# Shaping a minibinder for a HicB-like antitoxin

The target is a HicB-like antitoxin domain-containing protein from Microvirga aerophila, or possibly one domain of it. The binding site spans several of its strands, their connecting loops and a neighboring helical surface.

Target sequence: METIRLIVEKITLGEETAARVWSPDCSGLGIIAKSHEEAVTLANRAVADLRKSRGQDRPYETVVLRSTSDLSRRRRPGPQPLHR

Starting minibinder, 93 residues: DELNRALSIAGYRALRDGSPEIRRELRRNGRVPRSVEVPVKDPNGNPMRVRVTIEQIEPPTPGRPTATFRITARAPNSEPVVLIGTLSREELQ

Predicted structure:
């Protein structure tokens, strides 16, 4: 069983905000949508599409992680909670 | 990752805010059969062009009134980024 991490972050596009999804486990994935729920839905479809096009048929699951602890550009040294 | 973000934004913008030519092709054929270029900046701040292709993969249905598209955004010498996006039937007009 392979696990594909979907990293969701909030981004700003001009005057609006959007959700971006990328993955350290699925190269070339790039989703932008207006909401978190839409972004995750589209990301799951994109992962399936990319894996199919690459001949990757091994069972997998996706895990949604929010990049809220790193949204700030400010570097904050010290212990980071591993959960969240 | 910065390049992936820039390519993702370019692909999203090409679908959502694309030129009248792109919109017309999507309306008529459900796809853009050729790449369109969208200017972005590389990590050094130099302009570069992103080639974007768009293909409809699902038409709208009565239960889901949006068409679904696969978007590929590509910059020179880089891994392409693949997005999935949607447009409503109204947005395609």
């Amino acid at each position: 069983m392979e696990t594909i991490r979907l990293i969701v972050e909030k981004i700003t596009l001009g005057e609006e905000t959007a959700a971006r999804v990328w993955s350290p486990d699925c190269s070339g994935l790039g989703i932008i949508a207006k909401s978190h729920e839409e972004a995750v839905t589209l990301a799951n479809r994109a992962v399936a599409d990319l894996r199919k096009s690459r001949g990757q048929d091994r069972p997998y699951e996706t895990v949604v992680l929010r990049s809220t602890s790193d949204l700030s550009r400010r570097r904050r040294p010290g212990p980071q909670p591993l959960h969240r | 990752d910065e390049l992936n973000r820039a390519l993702s934004i370019a692909g999203y913008r090409a679908l959502r805010d694309g030129s009248p030519e792109i919109r017309r092709e999507l309306r008529r054929n459900g796809r853009v059969p050729r790449s369109v270029e969208v200017p972005v900046k590389d990590p050094n701040g130099n302009p570069m062009r992103v080639r974007v292709t768009i293909e409809q993969i699902e038409p709208p249905t009565p239960g889901r009134p949006t068409a679904t598209f696969r978007i590929t955004a590509r910059a020179p010498n880089s891994e392409p980024v693949v997005l999935i996006g949607t447009l409503s039937r109204e947005e395609l007009q």

Every structure and binding effect described here is computed rather than measured. Each trial makes replacements in the baseline, the best design so far, and is compared with it.

## 1. N4Q + S78A

Asn4, in the binder's first helix, hydrogen-bonds to the target's Arg20 and Leu29 backbone. The binder's loop residue Ser78 has no lasting contact. Which way does predicted binding move?

It stays about level, and the baseline stands. Gln4 only grazes target Arg20, perhaps because its longer side chain misplaces the amide. Binder Thr68 gains a hydrogen bond to target Arg45, which may offset the loss.

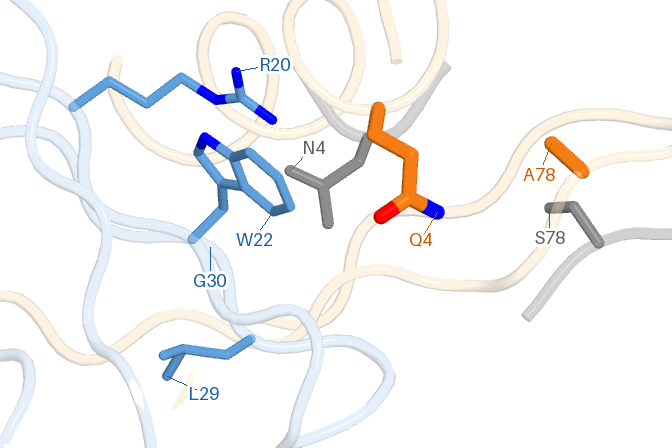
N4Q + S78A near target Arg20 and Leu29, with old side chains gray, new ones orange and target residues blue. Each close-up shows one of several predicted models, with close polar atoms joined by dashes; the text goes by what most predictions agree on, which may be fewer bonds.

## 2. N4Y + E58R + E79D

Besides hydrogen-bonding Asn4, the binder gives up Glu58 on its second strand and Glu79 in a loop, which form salt bridges with target Arg45 and Arg54, respectively. Is this variant predicted to outperform the baseline?

No, it falls far short, and cannot be placed reliably on the target. Arg58 would put positive charge near target Arg45, a plausible source of repulsion, but the bulky tyrosine or shorter aspartate could also contribute.

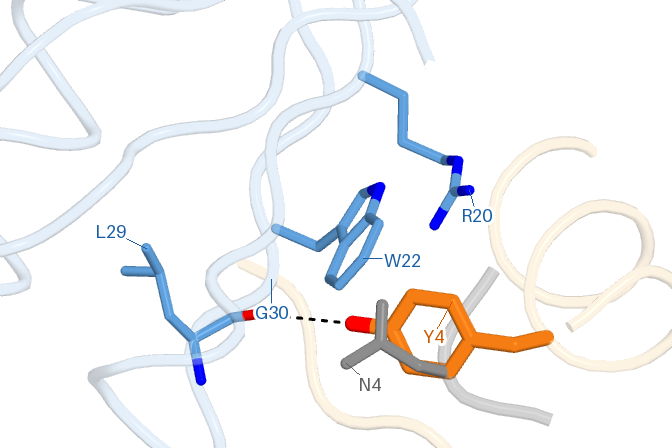
N4Y beside target Arg20, Trp22 and Leu29.

## 3. R5Y + L83Y

The binder's helical Arg5 forms a salt bridge with target Glu9 and lies against target Arg20, despite their like charges. Leu83, on the binder's fourth strand, rests on target Gly30. Do two tyrosines hurt predicted binding?

Yes, they do. Tyr5 meets target Ile11 and Arg20, and Tyr83 reaches target Gly30 and Ile31. The added packing may not repay the lost salt bridges, one from position 5 and another between binder Asp1 and target Arg20.

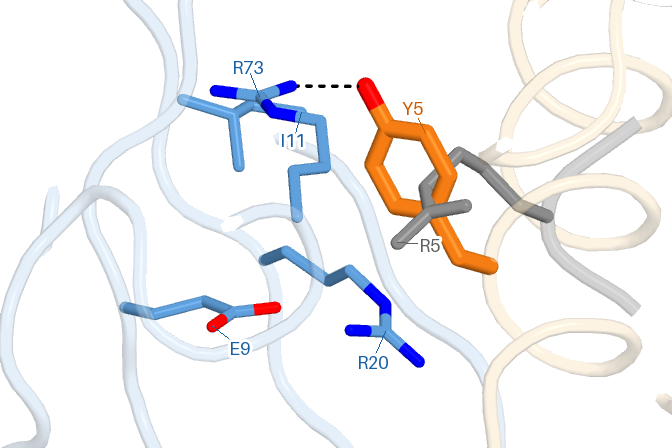
R5Y among target Glu9, Ile11 and Arg20.

## 4. E79A + I84L

Binder Glu79 hydrogen-bonds to the target's Ser27 and Gly28 backbone and pairs with its Arg54. Ile84, on the binder's fourth strand, touches target Ile31, Leu42 and Ala46. Does modelled binding survive these replacements?

Yes, and it improves, so both enter the baseline. Leu84 lies against target Leu42, Arg45 and Ala46, while Ala79 makes no lasting contact and binder Arg70 loses its salt bridge to target Asp49. Leucine branches farther from the backbone than isoleucine and may fit this helical surface better, though neither replacement is tested alone.

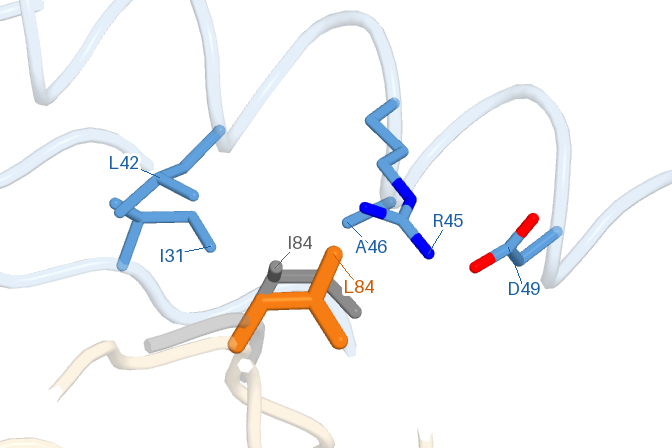
I84L among target Ile31, Leu42, Arg45 and Ala46.

## 5. Q56L + S78Q

The binder's second-strand Gln56 and loop Ser78 have no regular partner on the target. Does this variant gain or lose predicted affinity?

Neither, and the baseline is kept. The new side chains also stay out of the interface, which probably explains why their chemistry matters so little.

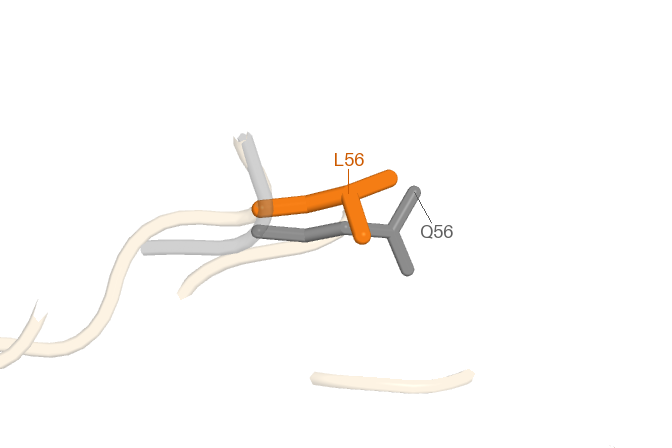
Q56L, with no target residue near enough to draw.

## 6. P80R

Pro80, in the loop before the binder's fourth strand, just brushes target Gly28. In which direction does computed binding move with arginine here?

Upward, and P80R joins the baseline. Arg80 makes the same faint contact, and a salt bridge between binder Glu91 and target Lys34 disappears. The contacts do not explain the gain.

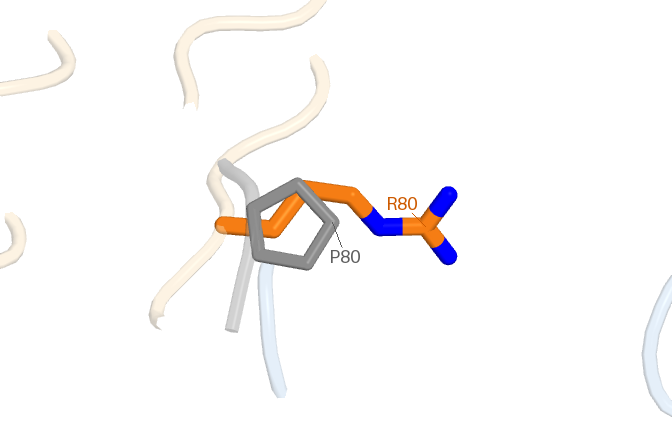
P80R, with no target residue within drawing distance.

## 7. Y12I + L83H

In the baseline, the binder's helical Tyr12 covers target Leu13 and Ile32 and hydrogen-bonds to target Glu16. Binder Leu83 sits over target Gly30. Is the variant expected to bind better?

No, it does far worse, and no dependable complex emerges. Isoleucine lacks tyrosine's reach and hydroxyl, while histidine brings a polar ring to a packing position. Either could disturb the fit against the target's strands.

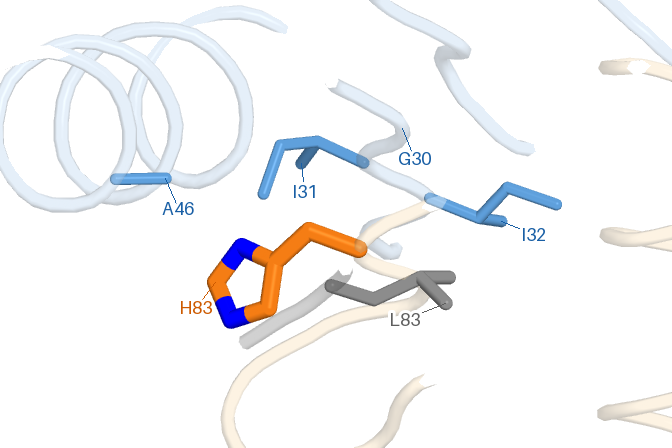
L83H laid onto the earlier design's pose, near target Gly30, Ile31 and Ile32.

## 8. R5H + V82T + L83V

Val82, on the binder's fourth strand, makes backbone hydrogen bonds with target Gly28 and Gly30, and its side chain meets target Leu50. Binder Arg5 pairs with target Glu9, and binder Leu83 covers target Gly30. Does predicted binding suffer?

Yes, severely. His5 still touches target Arg20 but forms no salt bridge, while Thr82 and Val83 keep the strand's contacts. The missing charge pair may be responsible, as may a threonine hydroxyl pressed against the target's nonpolar Leu50.

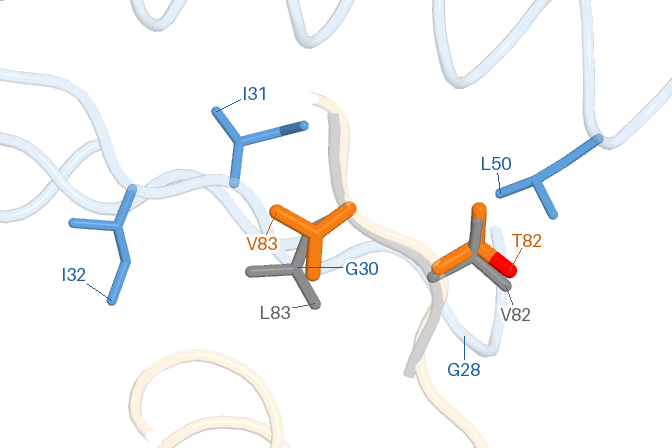
V82T + L83V beside target Gly28, Gly30 and Leu50.

## 9. T68L + R80P

Thr68, on the binder's third strand, grazes target Arg45, and binder Arg80 grazes target Gly28. Does computed binding hold up with leucine at 68 and proline back at 80?

Yes, it improves, and both are carried forward. Leu68 lightly touches target Leu42 and Arg45, and Pro80 brushes target Gly28. Since proline fares worse than arginine in trial 6, leucine is the likelier source of the gain, perhaps by extending the nonpolar surface facing the target's helix.

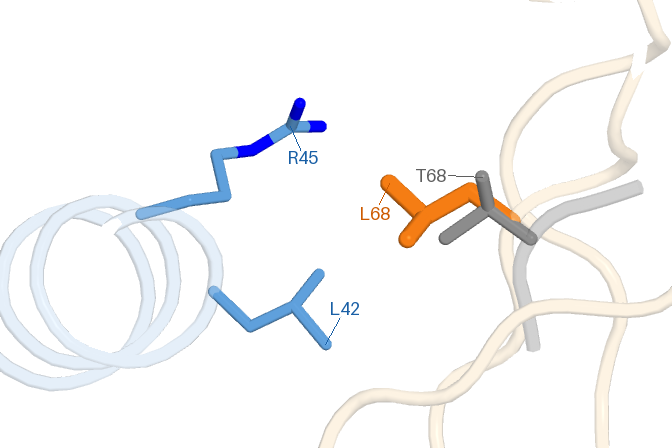
T68L next to target Leu42 and Arg45.

## 10. R13P + L68M

The binder's helical Arg13 skims target Leu13 and Gly14, while its Leu68 skims target Leu42 and Arg45. Is predicted affinity gained or lost?

Much is lost, and the binding arrangement becomes uncertain. Proline lacks the backbone amide hydrogen that a helix relies on, so it may distort the binder's first helix. A cost from methionine cannot be excluded.

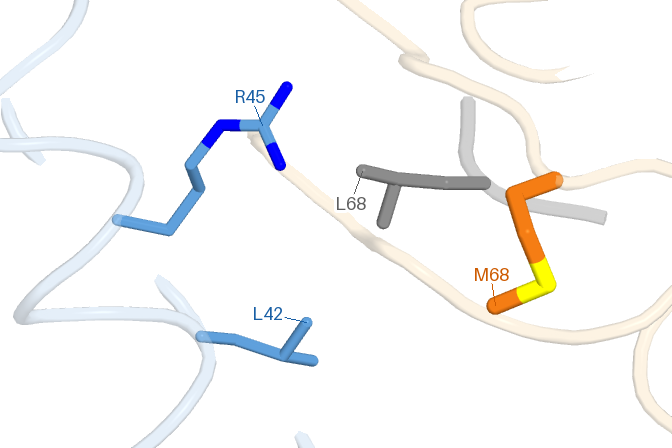
L68M laid onto the earlier design's pose, beside target Leu42 and Arg45.

## 11. D1S + A79E + G85Q

The binder's terminal Asp1 pairs with the target's Arg20 and touches its Trp22, but lies near its similarly charged Glu9. Binder Ala79 has no regular partner, and fourth-strand Gly85 grazes target Leu42. Where does predicted binding go?

It rises, and all three enter the baseline. Glu79 regains hydrogen bonds to target Ser27 and Gly28, and binder Ser8 gains one to the target's Gly30 backbone. Ser1 and Gln85 only brush target Arg20 and Leu42, respectively. The added bonds and reduced repulsion may both help, but the credit cannot be divided.

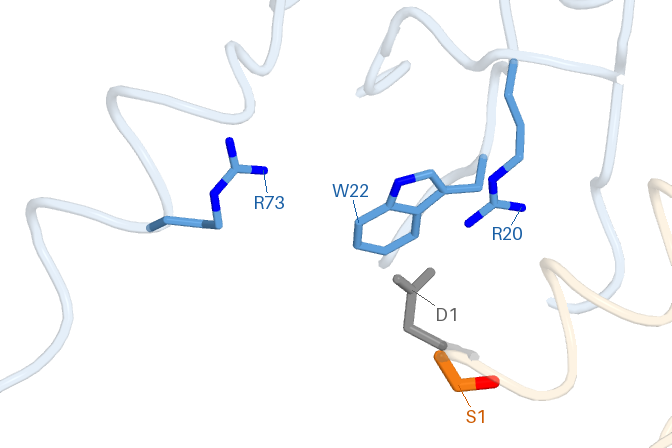
D1S near target Arg20 and Trp22.

## 12. I9V

The binder's helical Ile9 nestles against target Leu13 and Ile32. Does valine outperform it in modelled binding?

No, they perform alike, and Ile9 stays. Valine keeps both contacts, suggesting that a slightly smaller hydrophobic side chain is enough for this patch.

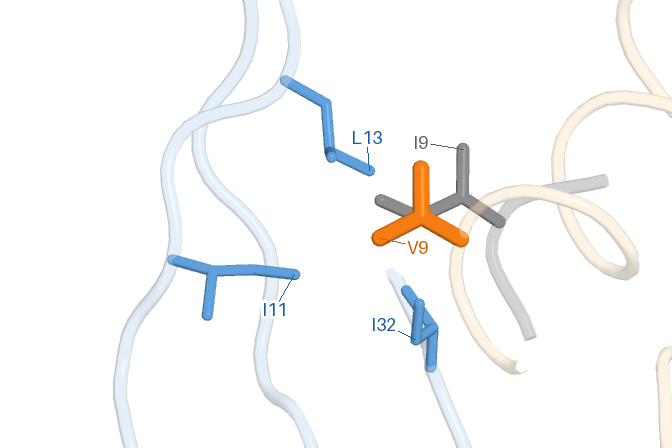
I9V among target Ile11, Leu13 and Ile32.

## 13. L68R + V82A

Binder Leu68 lies at the edge of target Leu42 and Arg45. Binder Val82 supplies backbone pairing and a side-chain contact with target Leu50. Do these replacements harm predicted binding?

Yes, greatly. Ala82 keeps the backbone bonds but no longer reaches target Leu50. Arg68 brings like charge close to target Arg45, whose salt bridge with binder Glu58 disappears. Lost packing and repulsion are both plausible causes.

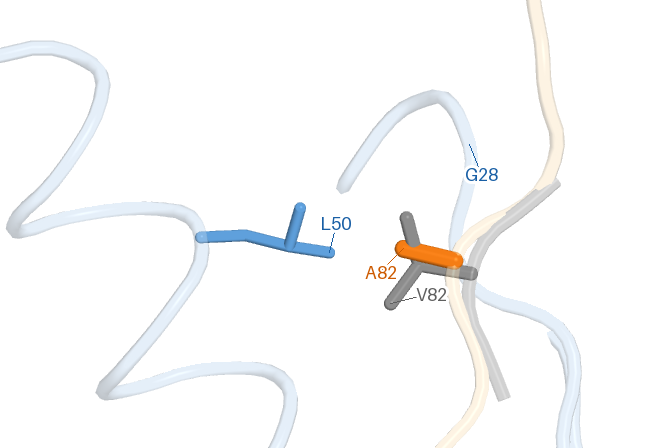
V82A beside target Gly28 and Leu50.

## 14. N4D + E79Y + P80T

Binder Asn4 hydrogen-bonds to target Arg20 and Leu29, and binder Glu79 to target Ser27 and Gly28. Neighboring Pro80 brushes that same glycine. Does computed binding come through intact?

No, it weakens sharply. All three new residues make only glancing contacts, and binder Ser8 loses its hydrogen bond to target Gly30. Asp4 forms no salt bridge with target Arg20 despite their opposite charges. The loss of hydrogen bonds along the target's loop probably accounts for the decline.

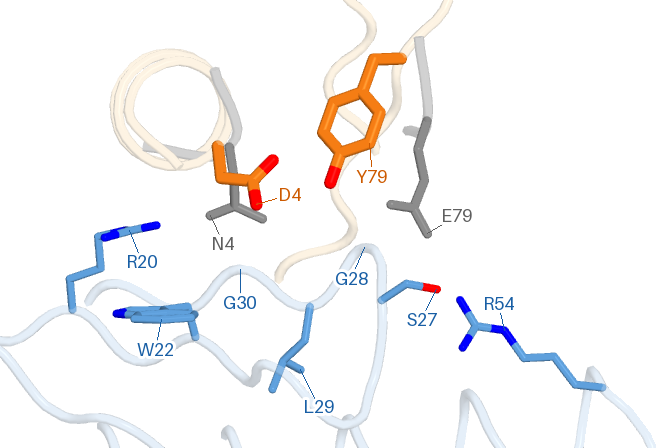
N4D + E79Y around target Arg20, Ser27, Gly28 and Leu29.

## 15. N4Y + R5S + V81M

The binder's Asn4 and Arg5 hold target Arg20, Leu29 and Glu9, while its fourth-strand Val81 rests on target Gly30. Does expected affinity rise or fall?

It falls steeply, leaving no trustworthy placement to inspect. Serine cannot replace arginine's charge, and the larger tyrosine and methionine may crowd the target's loop. N4Y also accompanies a large loss in trial 2, but neither trial isolates it.

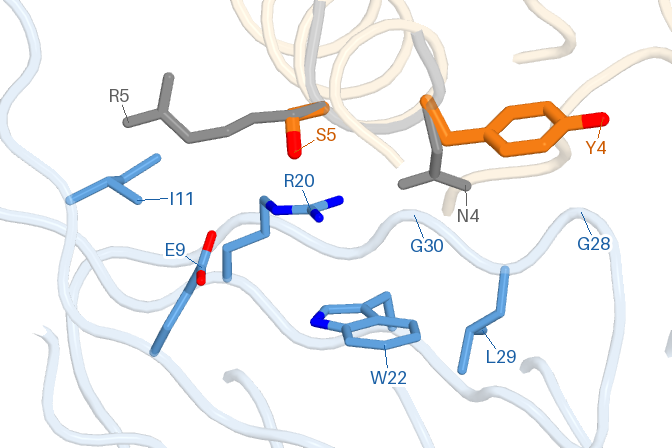
R5S + N4Y laid onto the earlier design's pose, near target Glu9, Arg20 and Leu29.

## 16. S35T

Ser35, on the binder's first strand, makes no persistent contact with the target. Which way does threonine move predicted binding?

Nowhere much, so the baseline keeps serine. Thr35 finds no partner either, and its extra methyl group is presumably tolerated outside the interface.

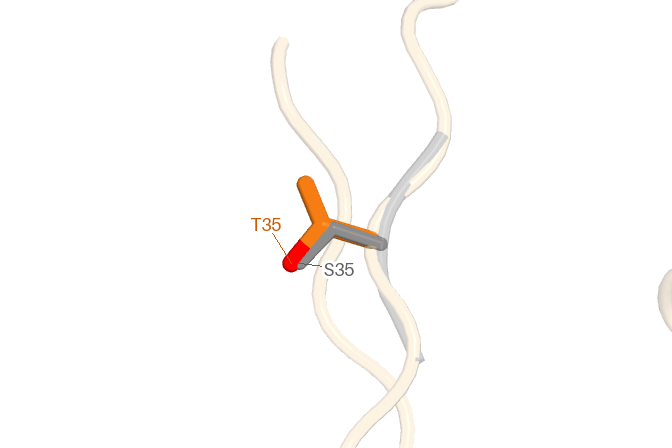
S35T, with no target residue close enough to show.

## 17. I57F + E58D + V81F

On the binder's second strand, Ile57 grazes target Arg45 and Asp49, and Glu58 pairs with that arginine. Binder Val81 touches target Gly30. Is this variant predicted to beat the baseline?

No, it is far weaker. Phe57 and Asp58 lose touch with the target, aspartate perhaps being too short for the salt bridge. Phe81 spreads over target Gly28 and Gly30, and its bulk may explain why binder Ser8 loses its hydrogen bond there. New contacts from binder Thr86 and Glu91 to target Leu42 and Lys34 apparently cannot compensate.

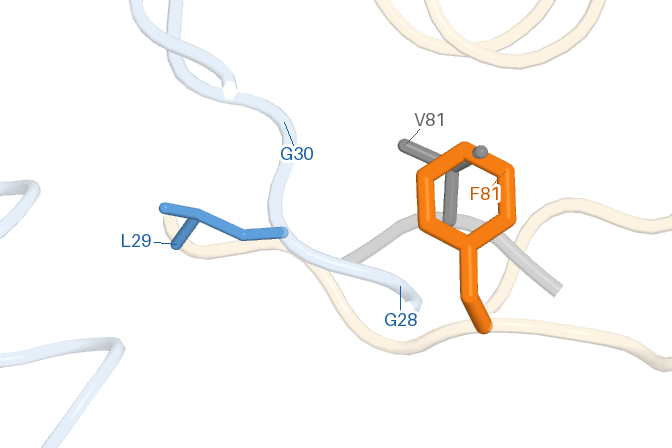
V81F against target Gly28, Leu29 and Gly30.

## What this target wants from a binder

The best design comes from trial 11 and is predicted to bind far better than the start. It carries D1S + T68L + I84L + G85Q, with positions 79 and 80 back to their original residues.

Final sequence: SELNRALSIAGYRALRDGSPEIRRELRRNGRVPRSVEVPVKDPNGNPMRVRVTIEQIEPPTPGRPTALFRITARAPNSEPVVLLQTLSREELQ

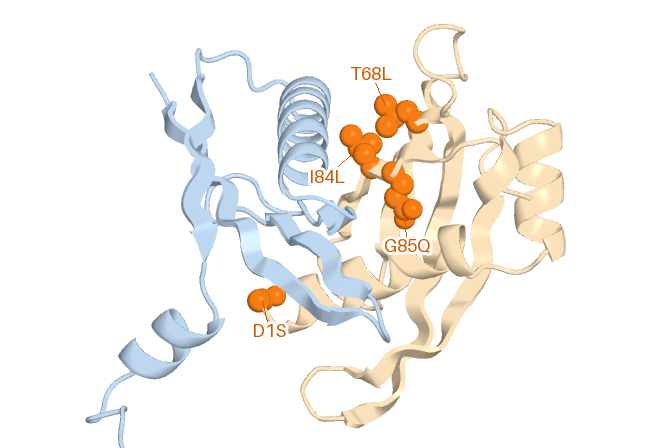
The whole final complex, with the target pale blue, the binder pale orange and side chains that differ from the start as orange spheres.

The predictions favor a binder strand whose backbone pairs with target Gly28 and Gly30. Its side chains are nonpolar and moderate in size: Val81 and Leu83 over target Gly30, Val82 reaching target Leu50, and Leu84 against the target's helix. Nearby, they favor binder Leu68 and a long acidic side chain, Glu58, to meet target Arg45.

On the binder's helix, they favor the short amide of Asn4, the positive charge of Arg5 opposite target Glu9, and Tyr12 with isoleucine or valine at position 9 to cover target Leu13 and Ile32. Binder Ser8 and Glu79 add hydrogen bonds to the target's loop, although one improved design does without Glu79. Binder positions 35, 56 and 78 tolerate the replacements tried.

The predicted losses all come from combined replacements, so the warnings are inferences. They argue against positive charge facing target Arg45, proline within the binder's helix, a smaller or polar side chain at binder position 82, and bulky rings along the target's loop from Ser27 to Gly30.